# Reading a nanobody interface on a TraR/DksA family regulator, one change at a time

The surface in question is mostly helical, with a loop beside the helices. It mixes acidic and basic side chains with a greasy patch, and a nanobody covers it with all three of its binding loops (CDR1, CDR2 and CDR3) and part of its framework. The target is a TraR/DksA family transcriptional regulator from Gammaproteobacteria, possibly one domain of it.

Target sequence: MDTKQIKNKLLAQRAELLRRVAAIKADFAQGKPADFSEQTTESENDDVLRSLRLEAETEIRQINRALEQIDAGEYGTCERCGDAIPAGRLEAIPEATLCTRCA

Starting nanobody: QVQLQESGGGLVQSGGSLRLSCAASRNISSILFMGWYRQAPGNQRELVASIFRSGRIKYVDSVKGRFTISRDIAENTVYLQMNSLNPEDTAVYYCKGVTFESGRFKSYWGKGTQVTVSS

Here is the predicted structure of the unmutated complex.
């Protein structure tokens, strides 16, 4: 997969994650999220939504770092040690910016 | 559309163990959250243990050290190992999955499996 294809995949992943974050923010702004609260306490549903938002935001930050590497011509190089990131790791985790030793 | 099926419930003596299974109809690596909940008669359904797609795990305090949640991605199954059971653990146990589809979060529930702990 060339760098243009990788960038397009990362942009699509980020767009999906941004939609998740927006949906969680909208649910909190409206109070009770209908899809989550049917048969559980509101506090437990809120904790699940907060965790899902944190995971999405963490993934967005990783994607943004990988996009910066692509734009700088440095994609595939570990940010910490400078070694090449294994191709198998990049295939599984396109947003990776660290090699397996530095992760 | 996700279908969840619980199994492994039953009658067990106090101090005993049970292993619950939740089989999913689609690849669980695409499900953002899977959790075990329980409901005793007259009570609200409460979260017991959860696992996120990232692999992060949470337990309520009352089951920490006794219950273990795990998953087998190849079998599309999430498990709850329940050790040192006591009568207060008696409940119907439900599996829940959460996805994000068409711009919305969607929740899916199994039909439940009864766990009865005799004193």

Residues are counted straight along each chain shown, not by an antibody numbering scheme. On the target, the covered helices offer Glu16, Arg19, Arg20, Ala23 and Ile24, then a run from Glu44 to Glu59 that includes Val48, Leu49, Leu52 and Glu55. The loop offers Ala34 to Thr41, with Asp35 and Phe36 in it.

Structures and binding outcomes alike are computed, not measured: each verdict reflects how a structure prediction model rates that variant's interface. Every change below is made in the nanobody, and each candidate is compared with the baseline, the best design so far.

1. Problem: If S54Y/F100N were made, in CDR2 and CDR3, would predicted binding to the target suffer? Solution: Yes, it is predicted to suffer badly. In the baseline, Ser54 hydrogen-bonds to the target's Glu55, and Phe100 rests on the target's Glu16, Arg19, Arg20 and Ala23. The model cannot place the variant reliably, so there are no new contacts to read. Small, polar asparagine probably cannot replace phenylalanine's broad contact, though the pair leaves the blame unassigned. The baseline stays.

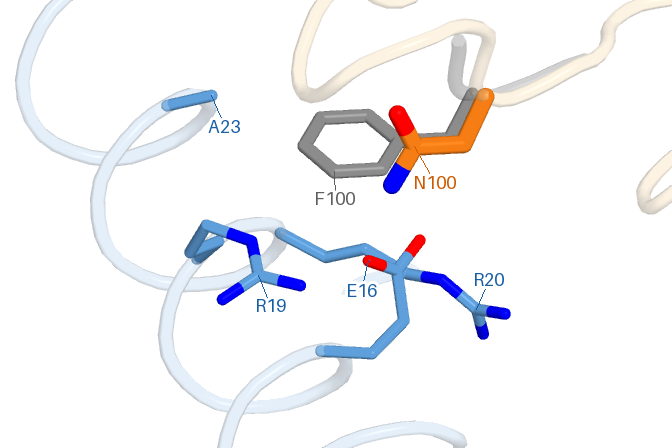
F100N laid onto the earlier design's pose, with the old side chain gray, the new one orange and the target's Glu16, Arg19, Arg20 and Ala23 blue. The close-ups each come from a single predicted structure, whose polar contacts are dashed; only those that persist from model to model count as bonds in the text.

2. Problem: Good or bad for predicted binding: L32V/F33G in CDR1, R53Y in CDR2 and R104G in CDR3? Solution: Bad, by a wide margin in the model. Beforehand, Leu32 touches the target's Arg20, Phe33 covers Val48, Arg53 pairs with Glu59 and Arg104 pairs with Asp35. The variant's pose is too uncertain to show what replaces them. Glycine has no side chain to offer at 33 or 104, which may explain much of the loss. The baseline stays.

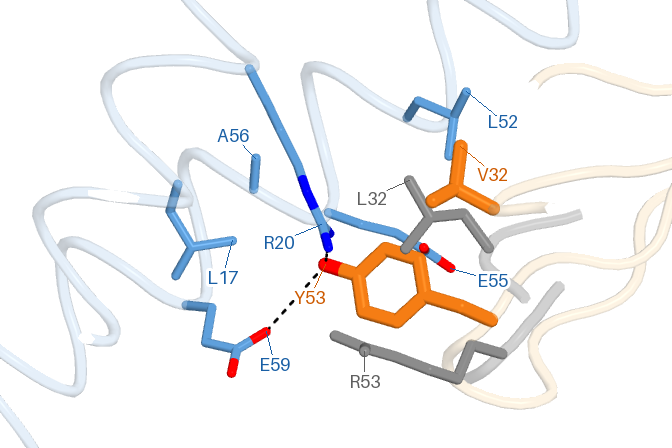
R53Y and L32V near the target's Leu17, Arg20, Leu52, Glu55, Ala56 and Glu59.

3. Problem: If F52T/R53Y were made in CDR2 and F100Q/F105W in CDR3, would you call the result a stronger or weaker binder, as predicted? Solution: Weaker, by prediction. Tyr53 gains hydrogen bonds to the target's Arg20 and Glu59, and Trp105 keeps its greasy neighbors while adding a hydrogen bond to Asp27. But Thr52 keeps only Glu55, losing Ser51 and Leu52, and Gln100 just grazes Ala23. The lost hydrophobic contact at 52 and 100 may outweigh the gains. The baseline stays.

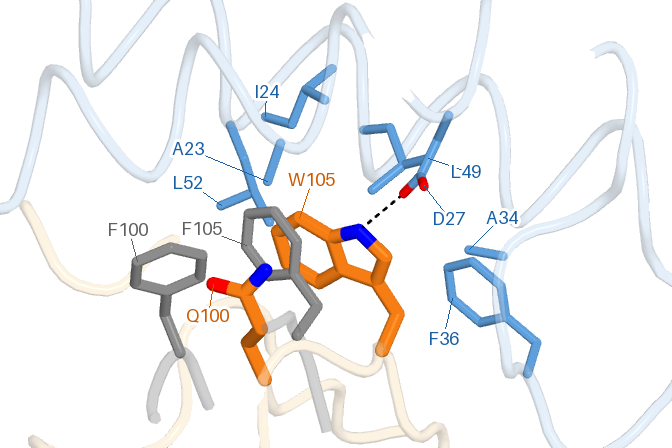
F105W and F100Q beside the target's Ala23, Ile24, Asp27, Ala34, Phe36, Leu49 and Leu52.

4. Problem: If L32R, F52M and F105L/S107T were made, across CDR1, CDR2 and CDR3, would predicted binding suffer? Solution: Yes, and the predicted drop is large. Leu32 sits against the target's Arg20, Phe52 against Ser51, Leu52 and Glu55, and Phe105 against Ile24, Phe36, Leu49 and Leu52; Ser107 hydrogen-bonds to the backbone of Asp35. No trustworthy pose emerges for the variant. L32R puts a positive charge near the target's Arg20, a possible source of repulsion, but four changes came together. The baseline stays.

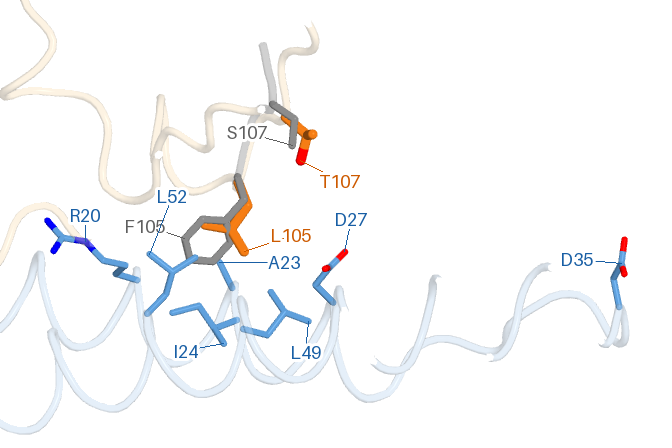
F105L and S107T near the target's Arg20, Ala23, Ile24, Asp27, Asp35, Leu49 and Leu52.

5. Problem: Good or bad for predicted binding: K96R/S107D, both in CDR3? Solution: Good, according to the model. Lys96 had only grazed the target's Phe36 and Asn45; Arg96 hydrogen-bonds to the backbone of Glu44. Ser107 had bonded to the backbone of Asp35; Asp107 lies against Phe36 and hydrogen-bonds to Thr40 and the backbone of Ser37. The binder's Arg45 also gains a salt bridge with the target's Glu44. The added polar contacts plausibly account for the gain. Both changes are carried forward into a new baseline.

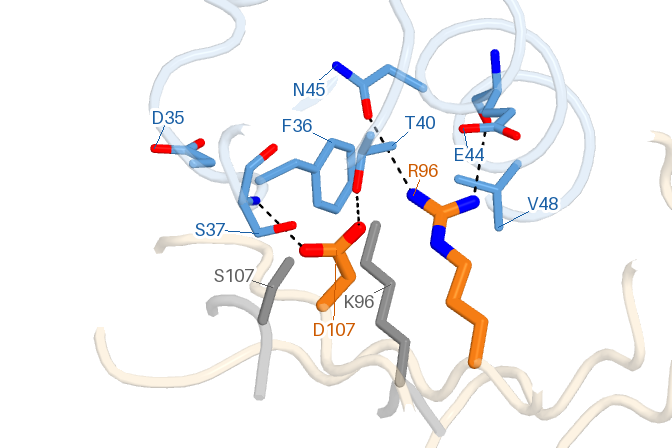
S107D and K96R with the target's Asp35, Phe36, Ser37, Thr40, Glu44, Asn45 and Val48.

6. Problem: If T99V/K106R were made, both in CDR3, would you call the result a stronger or weaker binder, as predicted? Solution: Neither; the model rates it comparable to before. Position 99 has no lasting target contact with either residue. Lys106 had only brushed the target's Asp35 and Phe36, while Arg106 forms a salt bridge with Asp35. The binder's Arg104 already pairs with that aspartate, so the extra charge may be redundant. The baseline stays.

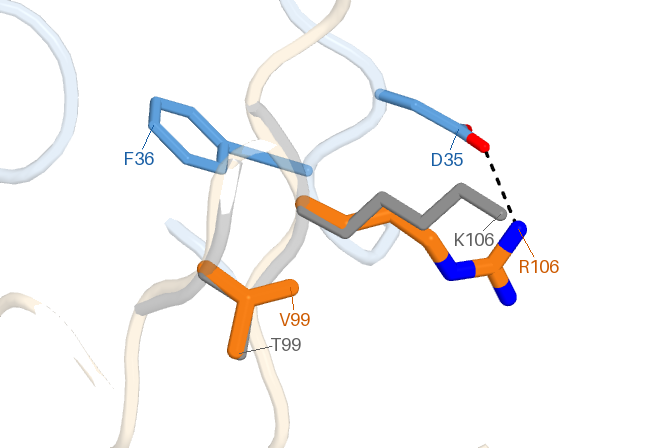
K106R and T99V near the target's Asp35 and Phe36.

7. Problem: If F33W, F52D and R96L/G103E were made, across CDR1, CDR2 and CDR3, would predicted binding suffer? Solution: Yes, heavily in the prediction. Trp33 still covers the target's Val48, and Glu103 gains a salt bridge with Arg19. However, Asp52 swaps phenylalanine's contacts for a negative charge close to Glu55, Leu96 loses the hydrogen bond to Glu44's backbone, and the whole binder shifts. Repulsion between Asp52 and Glu55 is a likely contributor, not an isolated cause. The baseline stays.

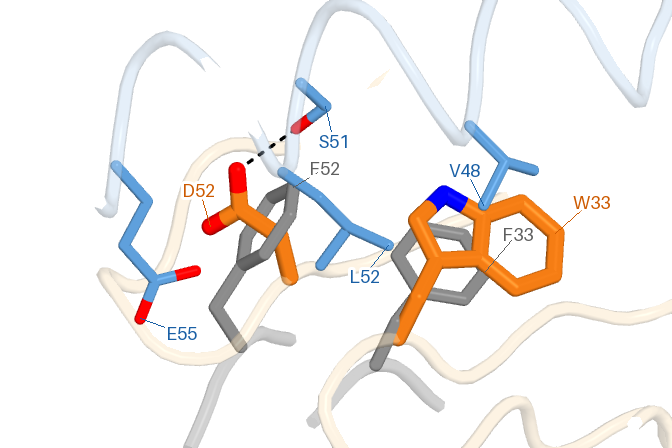
F52D and F33W beside the target's Val48, Ser51, Leu52 and Glu55.

8. Problem: Good or bad for predicted binding: V98Y/R104F, both in CDR3? Solution: Bad, with a large predicted loss. Tyr98 keeps the target's Phe36 and trades Val48 for Leu49 and Leu52. Phe104 finds no lasting contact where Arg104 had paired with Asp35, and the binder's Tyr37 and Arg45 let go of Glu44. Losing the positive charge opposite Asp35 may matter most, though V98Y came with it. The baseline stays.

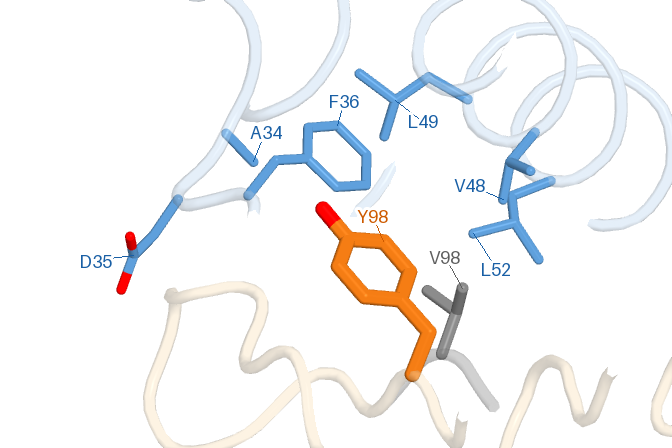
V98Y near the target's Ala34, Asp35, Phe36, Val48, Leu49 and Leu52.

9. Problem: If F33W in CDR1 and R56P in CDR2 were made, would you call the result a stronger or weaker binder, as predicted? Solution: Neither; it is predicted to match the baseline. Trp33 covers the target's Val48 as Phe33 did, one aromatic standing in for another. Pro56 still touches Glu55 but gives up arginine's salt bridge. Arg96 and Asp107 also lose hydrogen bonds, to Glu44's backbone and to Thr40. The contacts do not explain why these losses appear to cost nothing. The baseline stays.

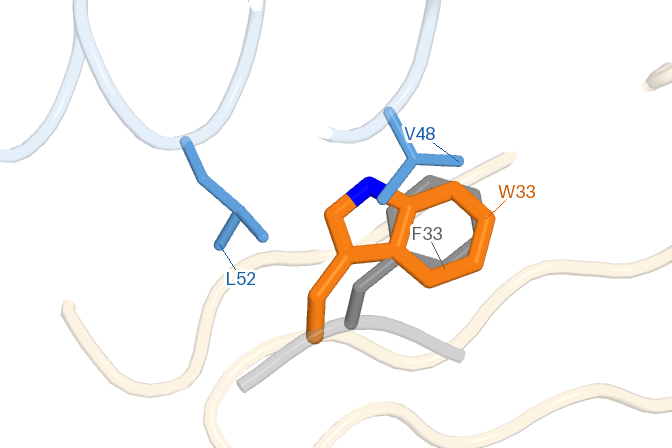
F33W with the target's Val48 and Leu52.

10. Problem: If R56S in CDR2 and R96K in CDR3 were made, would predicted binding suffer? Solution: Yes, it is predicted to suffer. Ser56 hardly reaches the target's Glu55, which Arg56 had held by a salt bridge, and Lys96 only grazes Asn45 instead of bonding to Glu44's backbone. The binder's Arg45 swaps Glu44 for Gln39. The contacts leave the cause open, since the previous candidate lost the same Arg56 and Arg96 interactions without a predicted penalty. The baseline stays.

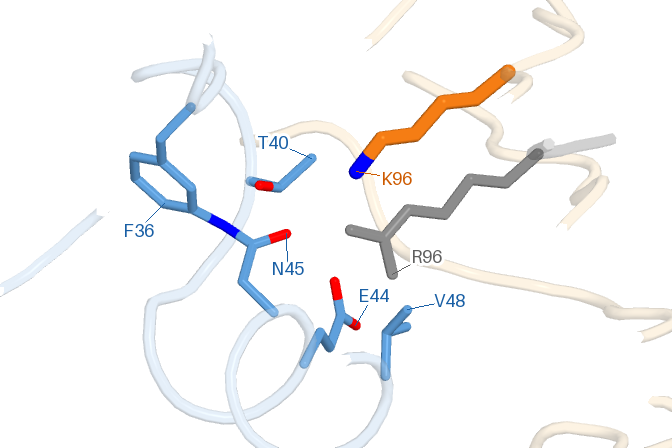
R96K near the target's Phe36, Thr40, Glu44, Asn45 and Val48.

11. Problem: Good or bad for predicted binding: F52R in CDR2 with R96K/F100V/F105H in CDR3? Solution: Bad, and the modelled loss is large. Phe100 and Phe105 both cover sizeable parts of the target, Phe105 touching Arg20, Ile24, Phe36, Leu49 and Leu52. The variant has no dependable pose to inspect. Valine is smaller and histidine more polar than phenylalanine, so lost hydrophobic contact is a reasonable inference, with no single change isolated. The baseline stays.

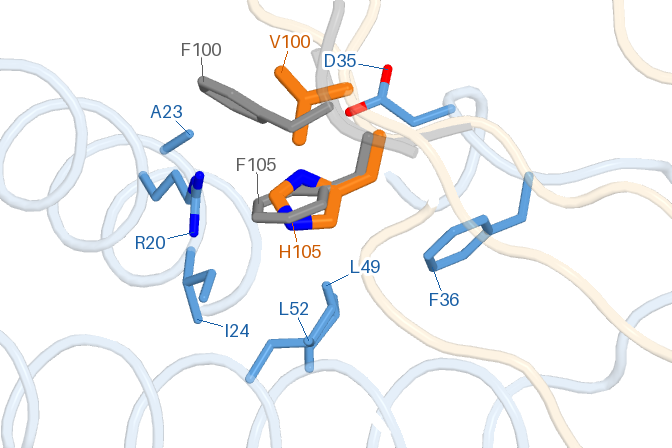
F105H and F100V laid onto the earlier design's pose, with the target's Arg20, Ala23, Ile24, Asp35, Phe36, Leu49 and Leu52.

12. Problem: If F52H in CDR2 and V98R/R104V/K106F in CDR3 were made, would you call the result a stronger or weaker binder, as predicted? Solution: Weaker, by a wide predicted margin. The baseline has Phe52 on the target's Ser51, Leu52 and Glu55, Val98 on Phe36 and Val48, and Arg104 paired with Asp35. The variant's placement is too uncertain to compare. Valine cannot supply the charge that Arg104 offers Asp35, which probably hurts, but the changes are not separable. The baseline stays.

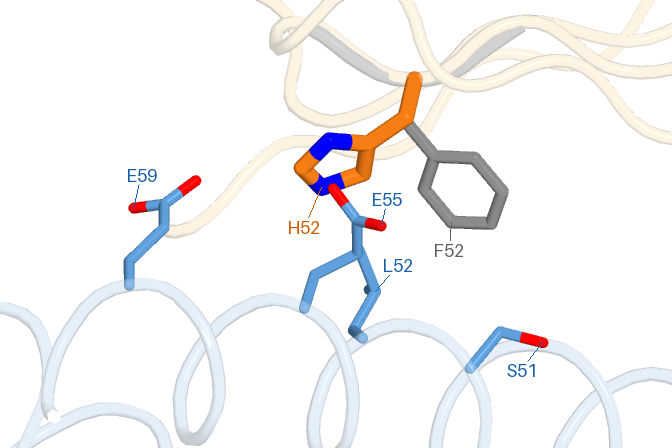
F52H laid onto the earlier design's pose, with the target's Ser51, Leu52, Glu55 and Glu59.

13. Problem: If R96H/F105Q were made, both in CDR3, would predicted binding suffer? Solution: Yes, severely in the model. Gln105 holds on to the target's Ile24 alone, losing Arg20, Phe36, Leu49 and Leu52. His96 makes no lasting contact, and the binder's Arg45 loses its salt bridge with Glu44. A polar side chain is a poor match for this greasy patch, a likely though unisolated reason. The baseline stays.

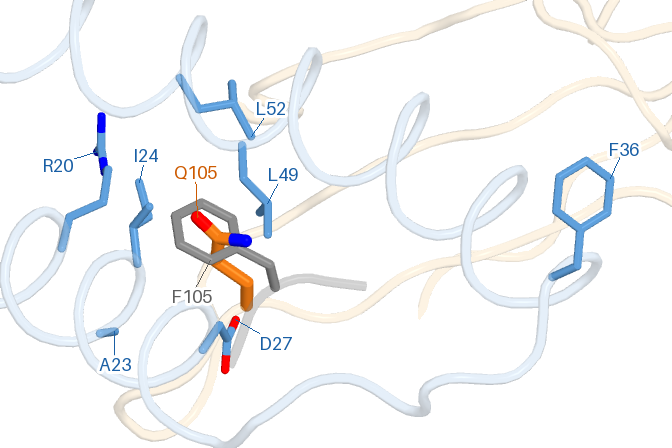
F105Q beside the target's Arg20, Ala23, Ile24, Asp27, Phe36, Leu49 and Leu52.

14. Problem: Good or bad for predicted binding: R96Y/R104T, both in CDR3? Solution: Bad, and strongly so by prediction. Tyr96 merely skims the target's Phe36, and Thr104 touches nothing consistently, so the salt bridge to Asp35 disappears. Arg45 and Asp107 lose polar contacts as well. Threonine's lack of charge opposite Asp35 may be central, but R96Y could share the blame. The baseline stays.

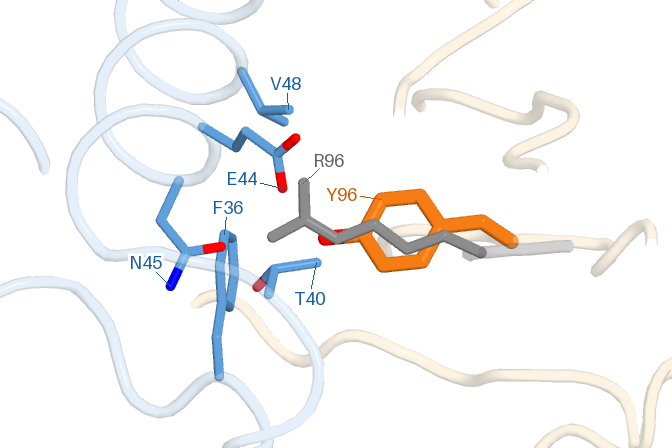
R96Y near the target's Phe36, Thr40, Glu44, Asn45 and Val48.

15. Problem: If V98I/D107S were made, both in CDR3, would you call the result a stronger or weaker binder, as predicted? Solution: Neither; the model sees it as comparable. Ile98 stays on the target's Phe36 but leaves Val48. Ser107 keeps Phe36 and loses the hydrogen bonds to Thr40 and Ser37's backbone. Meanwhile Arg96 bonds to Phe36's backbone, and Leu47 makes a backbone hydrogen bond to Glu44. These new contacts may offset the lost ones. The baseline stays.

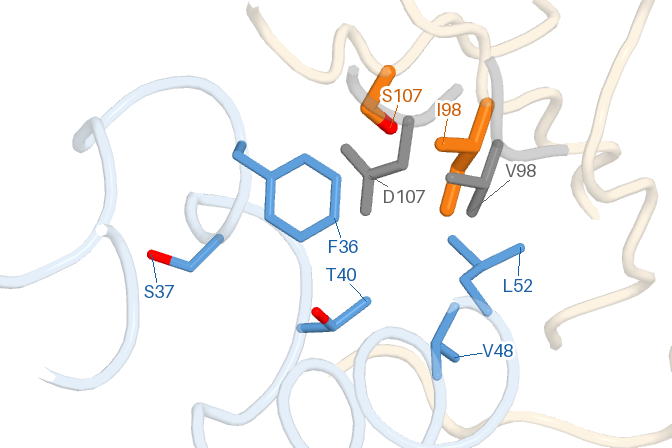
D107S and V98I with the target's Phe36, Ser37, Thr40, Val48 and Leu52.

16. Problem: If F33H, F52K and F105L/K106R were made, across CDR1, CDR2 and CDR3, would predicted binding suffer? Solution: No, it is predicted to improve. His33 still covers the target's Val48. Lys52 keeps Ser51, Leu52 and Glu55 and adds a hydrogen bond to Ser51. Leu105 holds Ile24, Phe36 and Leu52 but leaves Arg20 and Leu49, while Arg106 barely makes contact. Lysine's positive charge suits nearby Glu55, a possible reason among four joint changes. All four are carried forward into a new baseline.

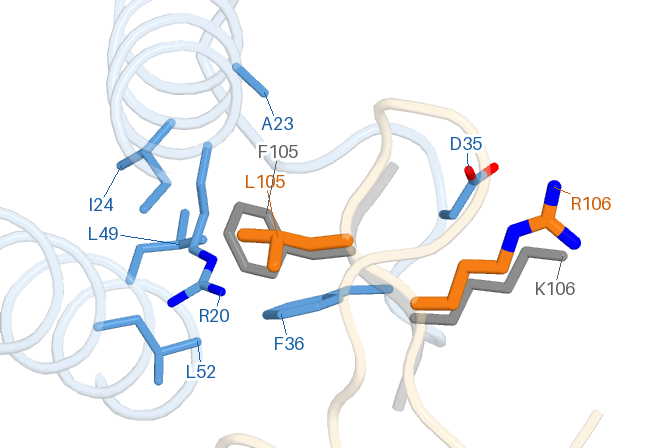
F105L and K106R near the target's Arg20, Ala23, Ile24, Asp35, Phe36, Leu49 and Leu52.

17. Problem: Good or bad for predicted binding: R96N/D107E, both in CDR3? Solution: Bad, with a large predicted loss. Arg96 had hydrogen-bonded to the target's Asn45; Asn96 makes no lasting contact. Glu107 keeps Phe36 and Ser37's backbone but loses its bond to Ser37's side chain. The binder's Tyr37 also moves from Glu44 to Thr40. Asparagine is shorter than arginine and uncharged, which may explain the lost reach, though D107E came with it. The baseline stays.

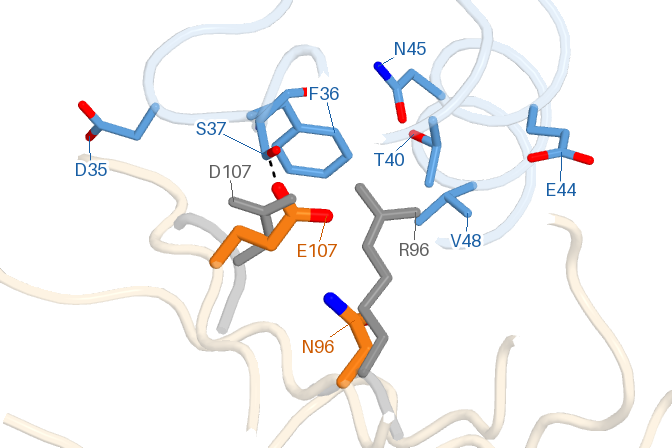
D107E and R96N beside the target's Asp35, Phe36, Ser37, Thr40, Glu44, Asn45 and Val48.

The overall best is therefore the candidate from paragraph 16, which carries F33H/F52K/K96R/F105L/K106R/S107D relative to the start. It is predicted to bind far better than the starting design, and the model is moderately confident in its interface.

Final nanobody: QVQLQESGGGLVQSGGSLRLSCAASRNISSILHMGWYRQAPGNQRELVASIKRSGRIKYVDSVKGRFTISRDIAENTVYLQMNSLNPEDTAVYYCRGVTFESGRLRDYWGKGTQVTVSS

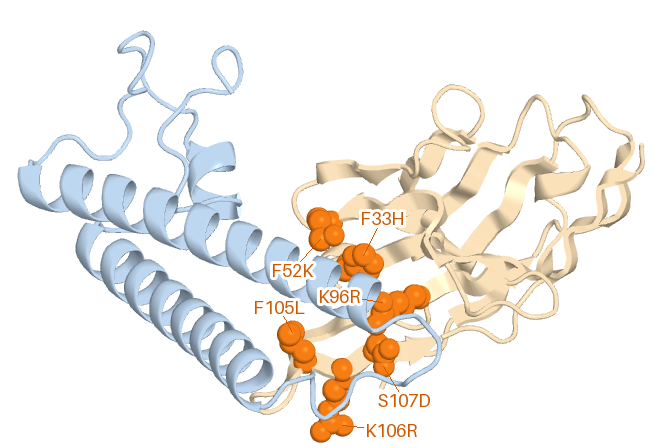
The whole final complex, with the target pale blue, the binder pale orange and the side chains that differ from the start shown as orange spheres.

What does this target want from a binder? The predictions favor a large hydrophobic side chain at 100, against the target's Glu16, Arg19, Arg20 and Ala23; asparagine, glutamine and valine there all appear in losing sets. Position 105 wants a hydrophobic residue facing Ile24, Phe36 and Leu52. Phenylalanine and leucine both serve in baselines, while glutamine and histidine accompany large losses.

Position 104 favors arginine opposite Asp35: every set that replaces it loses heavily. Arginine is also the best-supported choice at 96, near Glu44 and Asn45, although its hydrogen bond can apparently be lost without penalty. At 107, aspartate is favored near Phe36 and Ser37, and serine is tolerated alongside V98I.

Position 52 accepts phenylalanine or lysine near Glu55. Aspartate is best avoided there, and positive charge is no guarantee, since arginine sits in a losing set. Position 33 is forgiving as long as an aromatic ring covers Val48. Most of these changes were tested together, so they are leads to test singly, not settled rules.